Student: The target is an ABM domain-containing protein from Bacillota: MAIRKEKFTMIKVAAQNNIKADKIDEFIAIAKNLVAETRKYDAGCVRYELLQDVKNPQLLTMLEEWDDQEALNNHLLSQHFKDAMATFAGYLEKPGEINLYKTLA

The starting antibody Fv, numbered sequentially along each chain, is: VH: EVQLVQSGAEVKKPGASVKVSCKASGYTFTRQIIHWVRQAPGQGLEWIGGILPQRGGTIYRRKFQGRVTMTADTSTSTVYMELSSLRSEDTAVYYCARLTGISLAYWGQGTLVTVSS VL: DVQVTQSPSSLSASVGDRVTITCRSSQSPQNPYYPNGVSWYLHKPGKAPQLLIYETSNRASGVPDRFSGSGSGTDFTLTISSLQPEDFATYYCMQEDVADTTFGQGTKVEIK

All structures and binding outcomes here come from computational predictions of the complex, not from measurements.

What does light p.Tyr34Phe/p.Val98Ala do?

Tutor: The starting antibody has no reliable placement on the target, so neither original residue has known contacts. This design is predicted to bind worse. It removes a hydroxyl from CDR-L1 and shortens a side chain in CDR-L3, but its own placement is too uncertain to explain the loss.

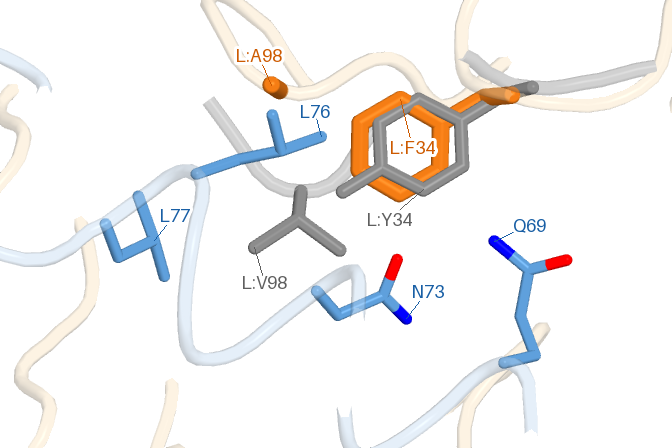
Light p.Tyr34Phe/p.Val98Ala with target Asn73, Leu76 and Leu77; old side chains are gray, new ones orange and target residues blue. Here and below, any dashes link polar atoms that lie close in one sampled model; only those that persist from model to model count as bonds in the text.

Student: And light p.Tyr33Leu?

Tutor: Predicted affinity is lower than for the start. The aromatic ring may matter at this CDR-L1 position, though neither structure is dependable enough to show how.

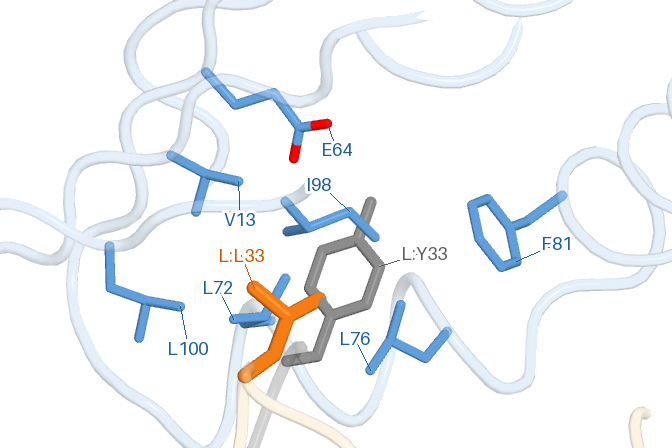
Light p.Tyr33Leu with target Leu72, Leu76, Phe81 and Ile98.

Student: What about heavy p.Gly101Asn, in CDR-H3?

Tutor: Predicted binding is about the same. Adding an amide side chain leaves the binding mode unresolved, and the start remains the current lead.

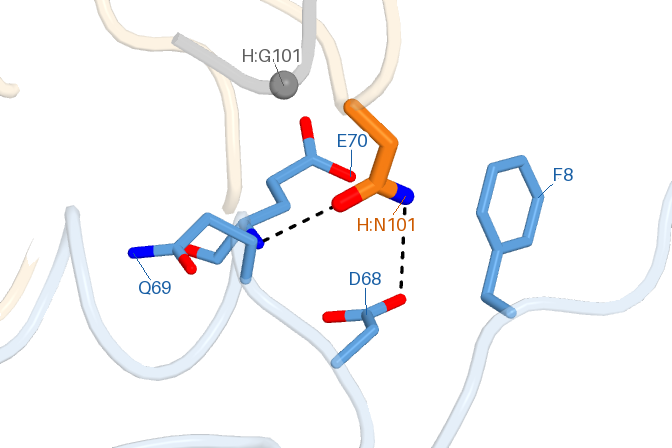
Heavy p.Gly101Asn with target Asp68, Gln69 and Glu70.

Student: How does heavy p.Ile33Leu/p.Leu52His fare?

Tutor: It is a poorer predicted binder. One substitution moves a branch point in CDR-H1, and the other puts a polar ring into CDR-H2. Their effects cannot be separated or traced to contacts.

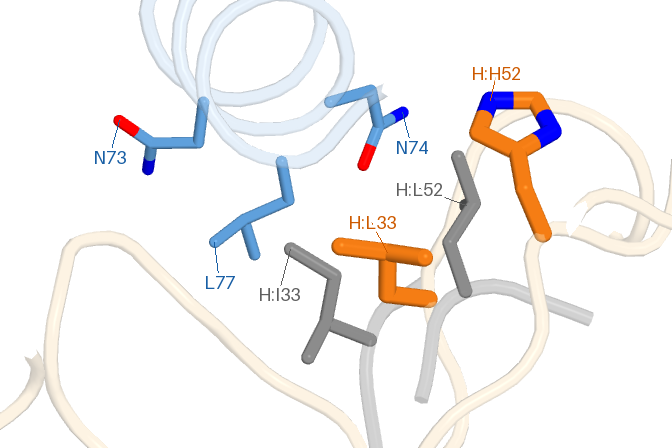
Heavy p.Ile33Leu/p.Leu52His with target Asn73, Asn74 and Leu77.

Student: What if CDR-L1 takes light p.Pro32Tyr/p.Tyr34Asn?

Tutor: The pair is predicted to impair binding. Losing proline's rigidity while relocating an aromatic ring could reshape the loop, but that is conjecture without a trustworthy complex.

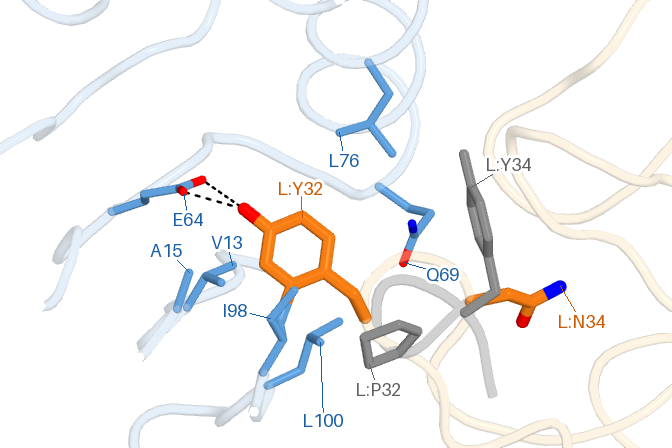
Light p.Pro32Tyr/p.Tyr34Asn with target Val13, Gln69, Leu76 and Ile98.

Student: And heavy p.Leu52Asp with light p.Tyr33Met?

Tutor: By the model, this design is less likely to bind than the start. A hydrophobic residue becomes charged and a ring becomes a flexible chain, with no reliable contacts to say which matters.

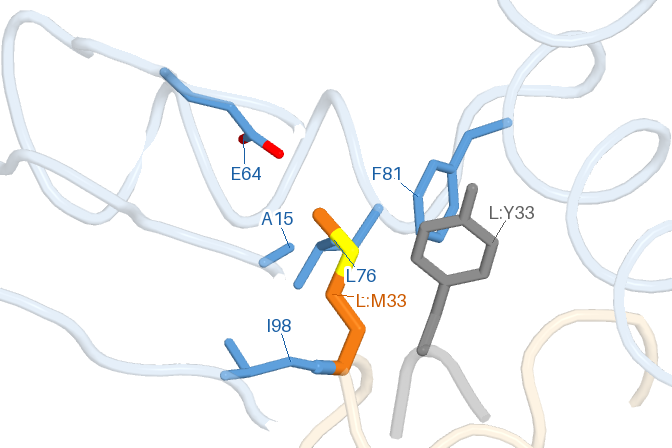
Light p.Tyr33Met with target Leu76, Phe81 and Ile98, the old binder superposed on the new pose.

Student: What comes of heavy p.Arg55Trp/p.Gly101Glu?

Tutor: Predicted affinity is lower, so the start is still the current lead. Both substitutions make the heavy loops more negative, but the orientation stays uncertain, and so does the cause.

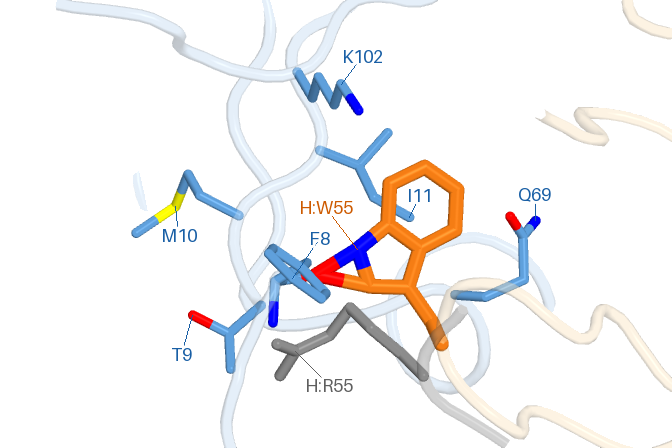
Heavy p.Arg55Trp with target Phe8, Met10 and Ile11, the old binder overlaid on the new pose.

Student: How about heavy p.Gly57Asp with light p.Val98Ile?

Tutor: Neither old residue has contacts that can be assigned. This design is predicted to bind far better and becomes the current lead, carrying both substitutions forward. The antibody now has a defined position, with heavy Asp57 in CDR-H2 against target Leu77 and Ser78, and light Ile98 in CDR-L3 against target Asn73. Both add side-chain bulk, which plausibly helps the loops fit around this target helix and its end. This design alone cannot divide the credit.

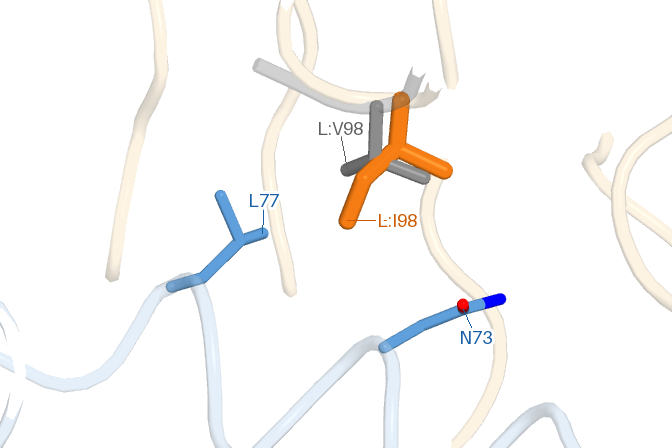
Light p.Val98Ile with target Asn73 and Leu77.

Student: What does light p.Glu96Phe do on that background?

Tutor: Light Glu96, in CDR-L3, has no consistent partner on the target. The substitution is predicted to improve binding and joins the current lead. Light Phe96 rests against target Asn73, while heavy Thr100 and Ala105 reach target Ile3. Heavy Arg31 trades its salt bridge with target Asp68 for contact with target Ala43. Heavy Gln32 stops packing against target Glu70, and light Tyr34 loses a hydrogen bond to target Asn73. Replacing a charge with a hydrophobic ring may therefore help by adjusting how the whole antibody sits.

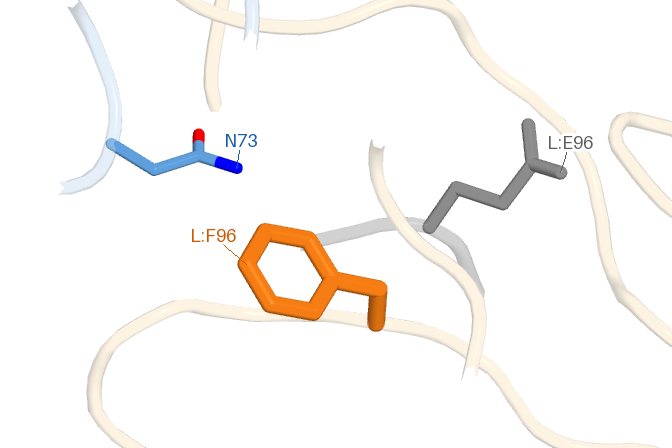
Light p.Glu96Phe with target Asn73.

Student: And heavy p.Gln32Tyr/p.Thr58Trp?

Tutor: Heavy Gln32 hydrogen-bonds to target Glu70, and the backbone of heavy Thr58 to target Lys82. The design is a better predicted binder, so both substitutions enter the current lead. Heavy Tyr32 lies against target Glu70, heavy Trp58 keeps the backbone bond, and heavy Tyr106 gains contact with target Ala2. The larger aromatic surfaces may improve the fit, though neither substitution is assessed alone.

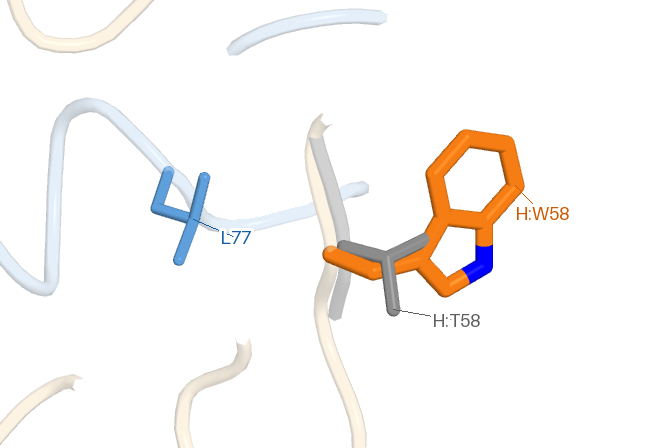
Heavy p.Thr58Trp with target Leu77.

Student: What happens with heavy p.Leu52Ile and light p.Tyr33Leu?

Tutor: Heavy Leu52 touches target Asn74, and light Tyr33 occupies a hydrophobic patch of target Leu72, Leu76, Phe81 and Ile98. Predicted affinity is lower than for the current lead. Light Leu33 gains target Val13 and a backbone hydrogen bond to target Gln69, but loses target Phe81. Heavy Ile52 adds target Leu77, which heavy Asp57 gives up; heavy Gln54 also releases target Tyr41, and heavy Leu99 leaves target Asn73. Every design replacing light Tyr33 has fared worse, including the lone leucine substitution, suggesting that this patch prefers a ring.

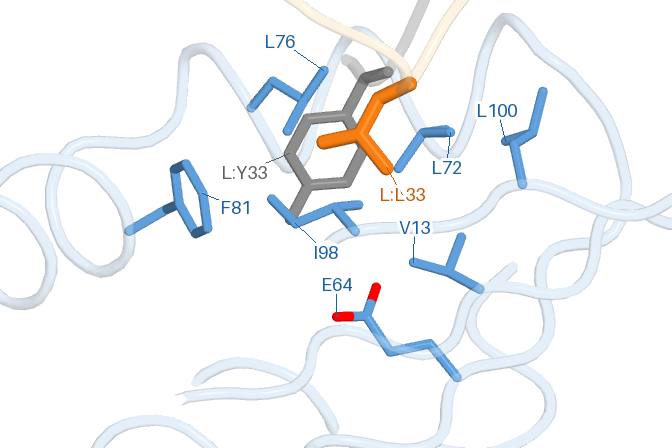
Light p.Tyr33Leu with target Val13, Leu72, Leu76, Phe81 and Ile98.

Student: How does heavy p.Arg55Tyr/p.Ile59Asp compare?

Tutor: In CDR-H2, Arg55 leans on target Tyr41 and Ile59 on target Leu77. This design is predicted to bind far worse. Heavy Tyr55 turns to target Leu77 and Ser78, while heavy Asp59 finds no lasting partner. Heavy Leu52 gains target Leu77, but heavy Ile33, Gln54 and Asp57 lose target Asn73, Tyr41 and Leu77, respectively. A carboxylate is probably a poor replacement for isoleucine beside a leucine, although losing the arginine may also contribute.

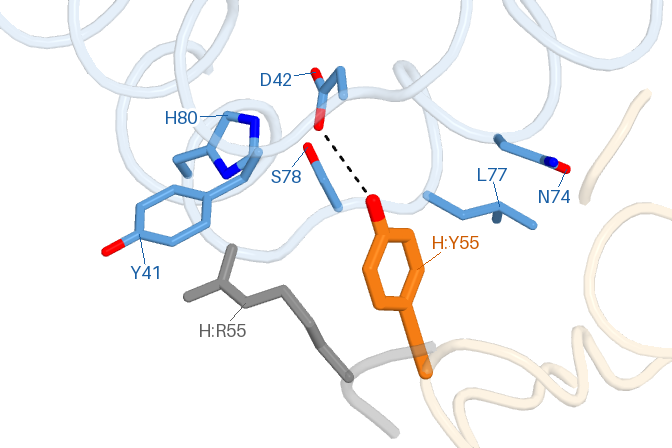
Heavy p.Arg55Tyr with target Tyr41, Leu77 and Ser78.

Student: What about heavy p.Asp57Gly, which restores the starting residue?

Tutor: Heavy Asp57 contacts target Leu77 and Ser78 and hydrogen-bonds to the backbone of target Gln79. The reversal is predicted to impair binding. Glycine only grazes target Leu77, heavy Gln54 loses its bond to target Tyr41, and light Ile98 loses the contact it has with target Leu77 in the current lead. This isolates a contribution from the aspartate, which probably steadies CDR-H2 against the target.

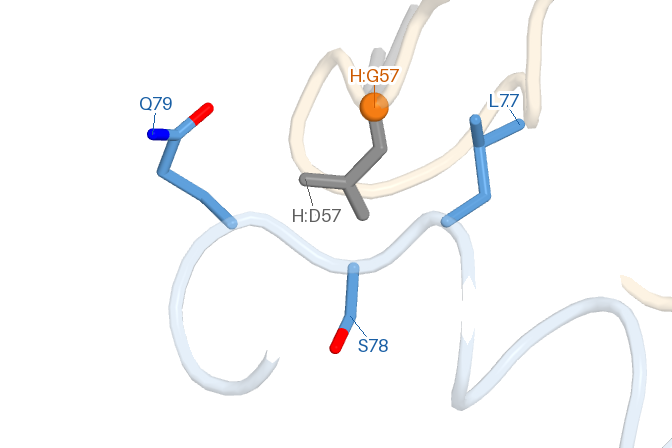
Heavy p.Asp57Gly with target Leu77, Ser78 and Gln79.

Student: And heavy p.Asp57Glu?

Tutor: Starting from those same aspartate contacts, predicted affinity is essentially unchanged. Glutamate preserves them all, and heavy Arg55 adds a salt bridge to target Asp42. Either side-chain length seems able to present a hydrogen-bond acceptor to the target backbone. The current lead keeps aspartate.

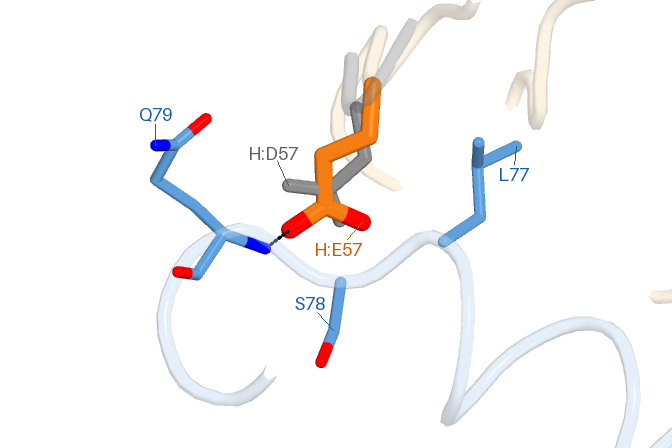
Heavy p.Asp57Glu with target Leu77, Ser78 and Gln79.

Student: What is the effect of heavy p.Ile33Phe with light p.Ala60Lys?

Tutor: Heavy Ile33 sits against target Asn73 and Leu77, while light Ala60 in CDR-L2 just brushes target Ala2. The result is a far poorer predicted binder. Heavy Phe33 keeps those neighbours and adds target Asn74, and light Lys60 makes no stable contact. Heavy Arg55 shifts from target Tyr41 to target Asp42 and the Asn74 backbone, heavy Gln54 loses target Tyr41, and heavy Asp57 loses target Ser78. The bulky ring may displace CDR-H2, though the lysine cannot be ruled out.

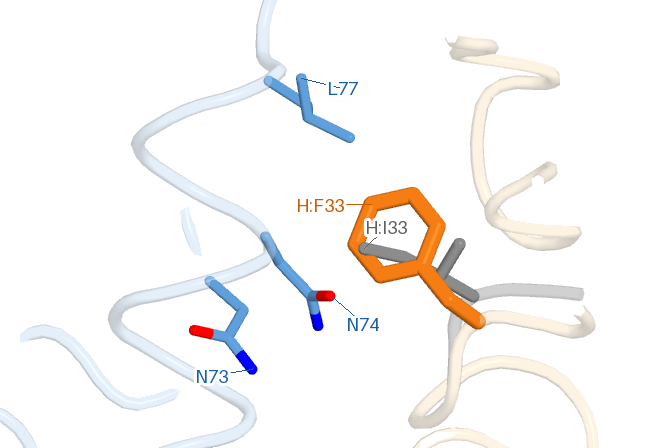
Heavy p.Ile33Phe with target Asn73, Asn74 and Leu77.

Student: How about heavy p.Gln54Asn with light p.Tyr34Ser?

Tutor: In the current lead, heavy Gln54 hydrogen-bonds to the backbone of target Tyr41, and light Tyr34 bonds to target Asn73 and touches target Leu76. The design is predicted to bind about as well and is not carried forward. Neither shorter residue holds a contact, while light Tyr33 gains target Val13. The lost hydrogen bonds may be worth little, since water can replace them, or the new packing may compensate.

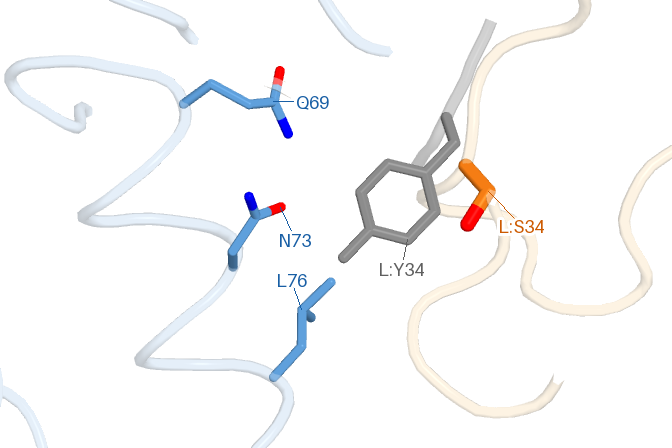
Light p.Tyr34Ser with target Gln69, Asn73 and Leu76.

Student: And heavy p.Tyr32Phe/p.Tyr106Leu?

Tutor: Heavy Tyr32 lies on target Glu70, and heavy Tyr106 touches target Ala2 and hydrogen-bonds to its backbone. Predicted binding hardly changes, so the current lead stands. Heavy Phe32 retains the packing, suggesting that the hydroxyl is dispensable. Heavy Leu106 disengages, light Tyr54 loses its bond to the backbone of target Arg4, and light Ser61 stops packing against target Ala2. These contacts with the target's N-terminus appear to contribute little.

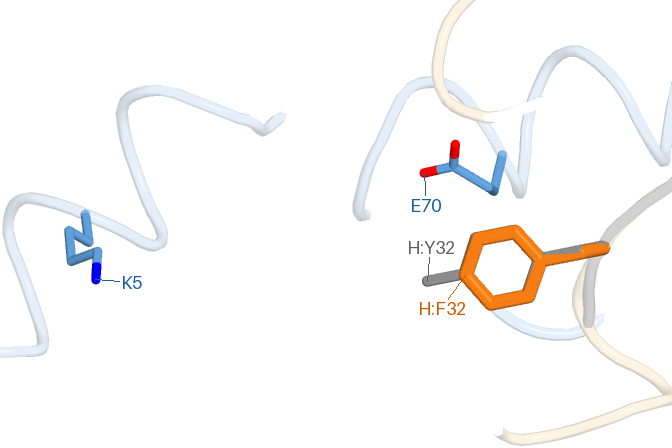
Heavy p.Tyr32Phe with target Lys5 and Glu70.

Student: Which design ranks highest overall?

Tutor: The one combining heavy p.Gln32Tyr/p.Gly57Asp/p.Thr58Trp with light p.Glu96Phe/p.Val98Ile. It has a confidently modelled interface and is predicted to bind far better than the start. Its sequence is: VH: EVQLVQSGAEVKKPGASVKVSCKASGYTFTRYIIHWVRQAPGQGLEWIGGILPQRGDWIYRRKFQGRVTMTADTSTSTVYMELSSLRSEDTAVYYCARLTGISLAYWGQGTLVTVSS VL: DVQVTQSPSSLSASVGDRVTITCRSSQSPQNPYYPNGVSWYLHKPGKAPQLLIYETSNRASGVPDRFSGSGSGTDFTLTISSLQPEDFATYYCMQFDIADTTFGQGTKVEIK

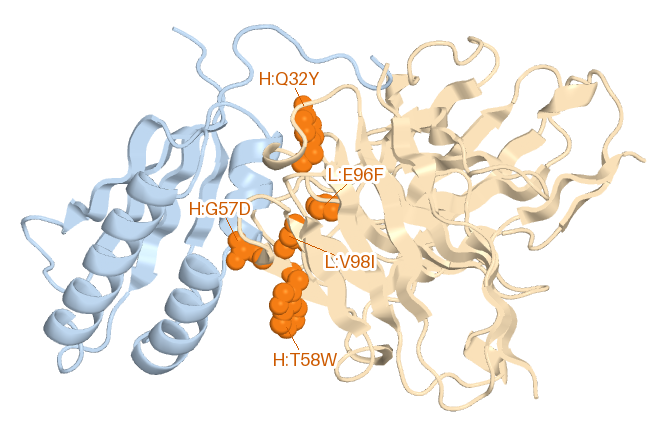
The whole final complex, with the target pale blue, the binder pale orange and side chains that differ from the start as orange spheres.

Student: So what does this target want from a binder?

Tutor: The predictions favor a close fit along target residues Gln69 to Lys82, especially around Asn73 and Leu77. Isoleucines at heavy 33, heavy 59 and light 98 surround target Leu77, and light Tyr33 covers the hydrophobic patch around target Leu76 and Phe81. Aspartate or glutamate at heavy 57 engages the backbone of target Gln79.

They also favor phenylalanine over glutamate at light 96, perhaps indirectly, since it has no steady target contact in the final complex. Aromatic residues at heavy 32 and 58 are favored as a pair. Heavy 54, heavy 106 and light 34 appear tolerant in the final design, although earlier pairs involving light 34 fare worse.

The predictions argue against glycine at heavy 57 and against removing the ring at light 33. More tentatively, because the evidence comes from paired substitutions, they disfavor replacing heavy Leu52 or Arg55, enlarging heavy Ile33, or putting a negative charge at heavy 59.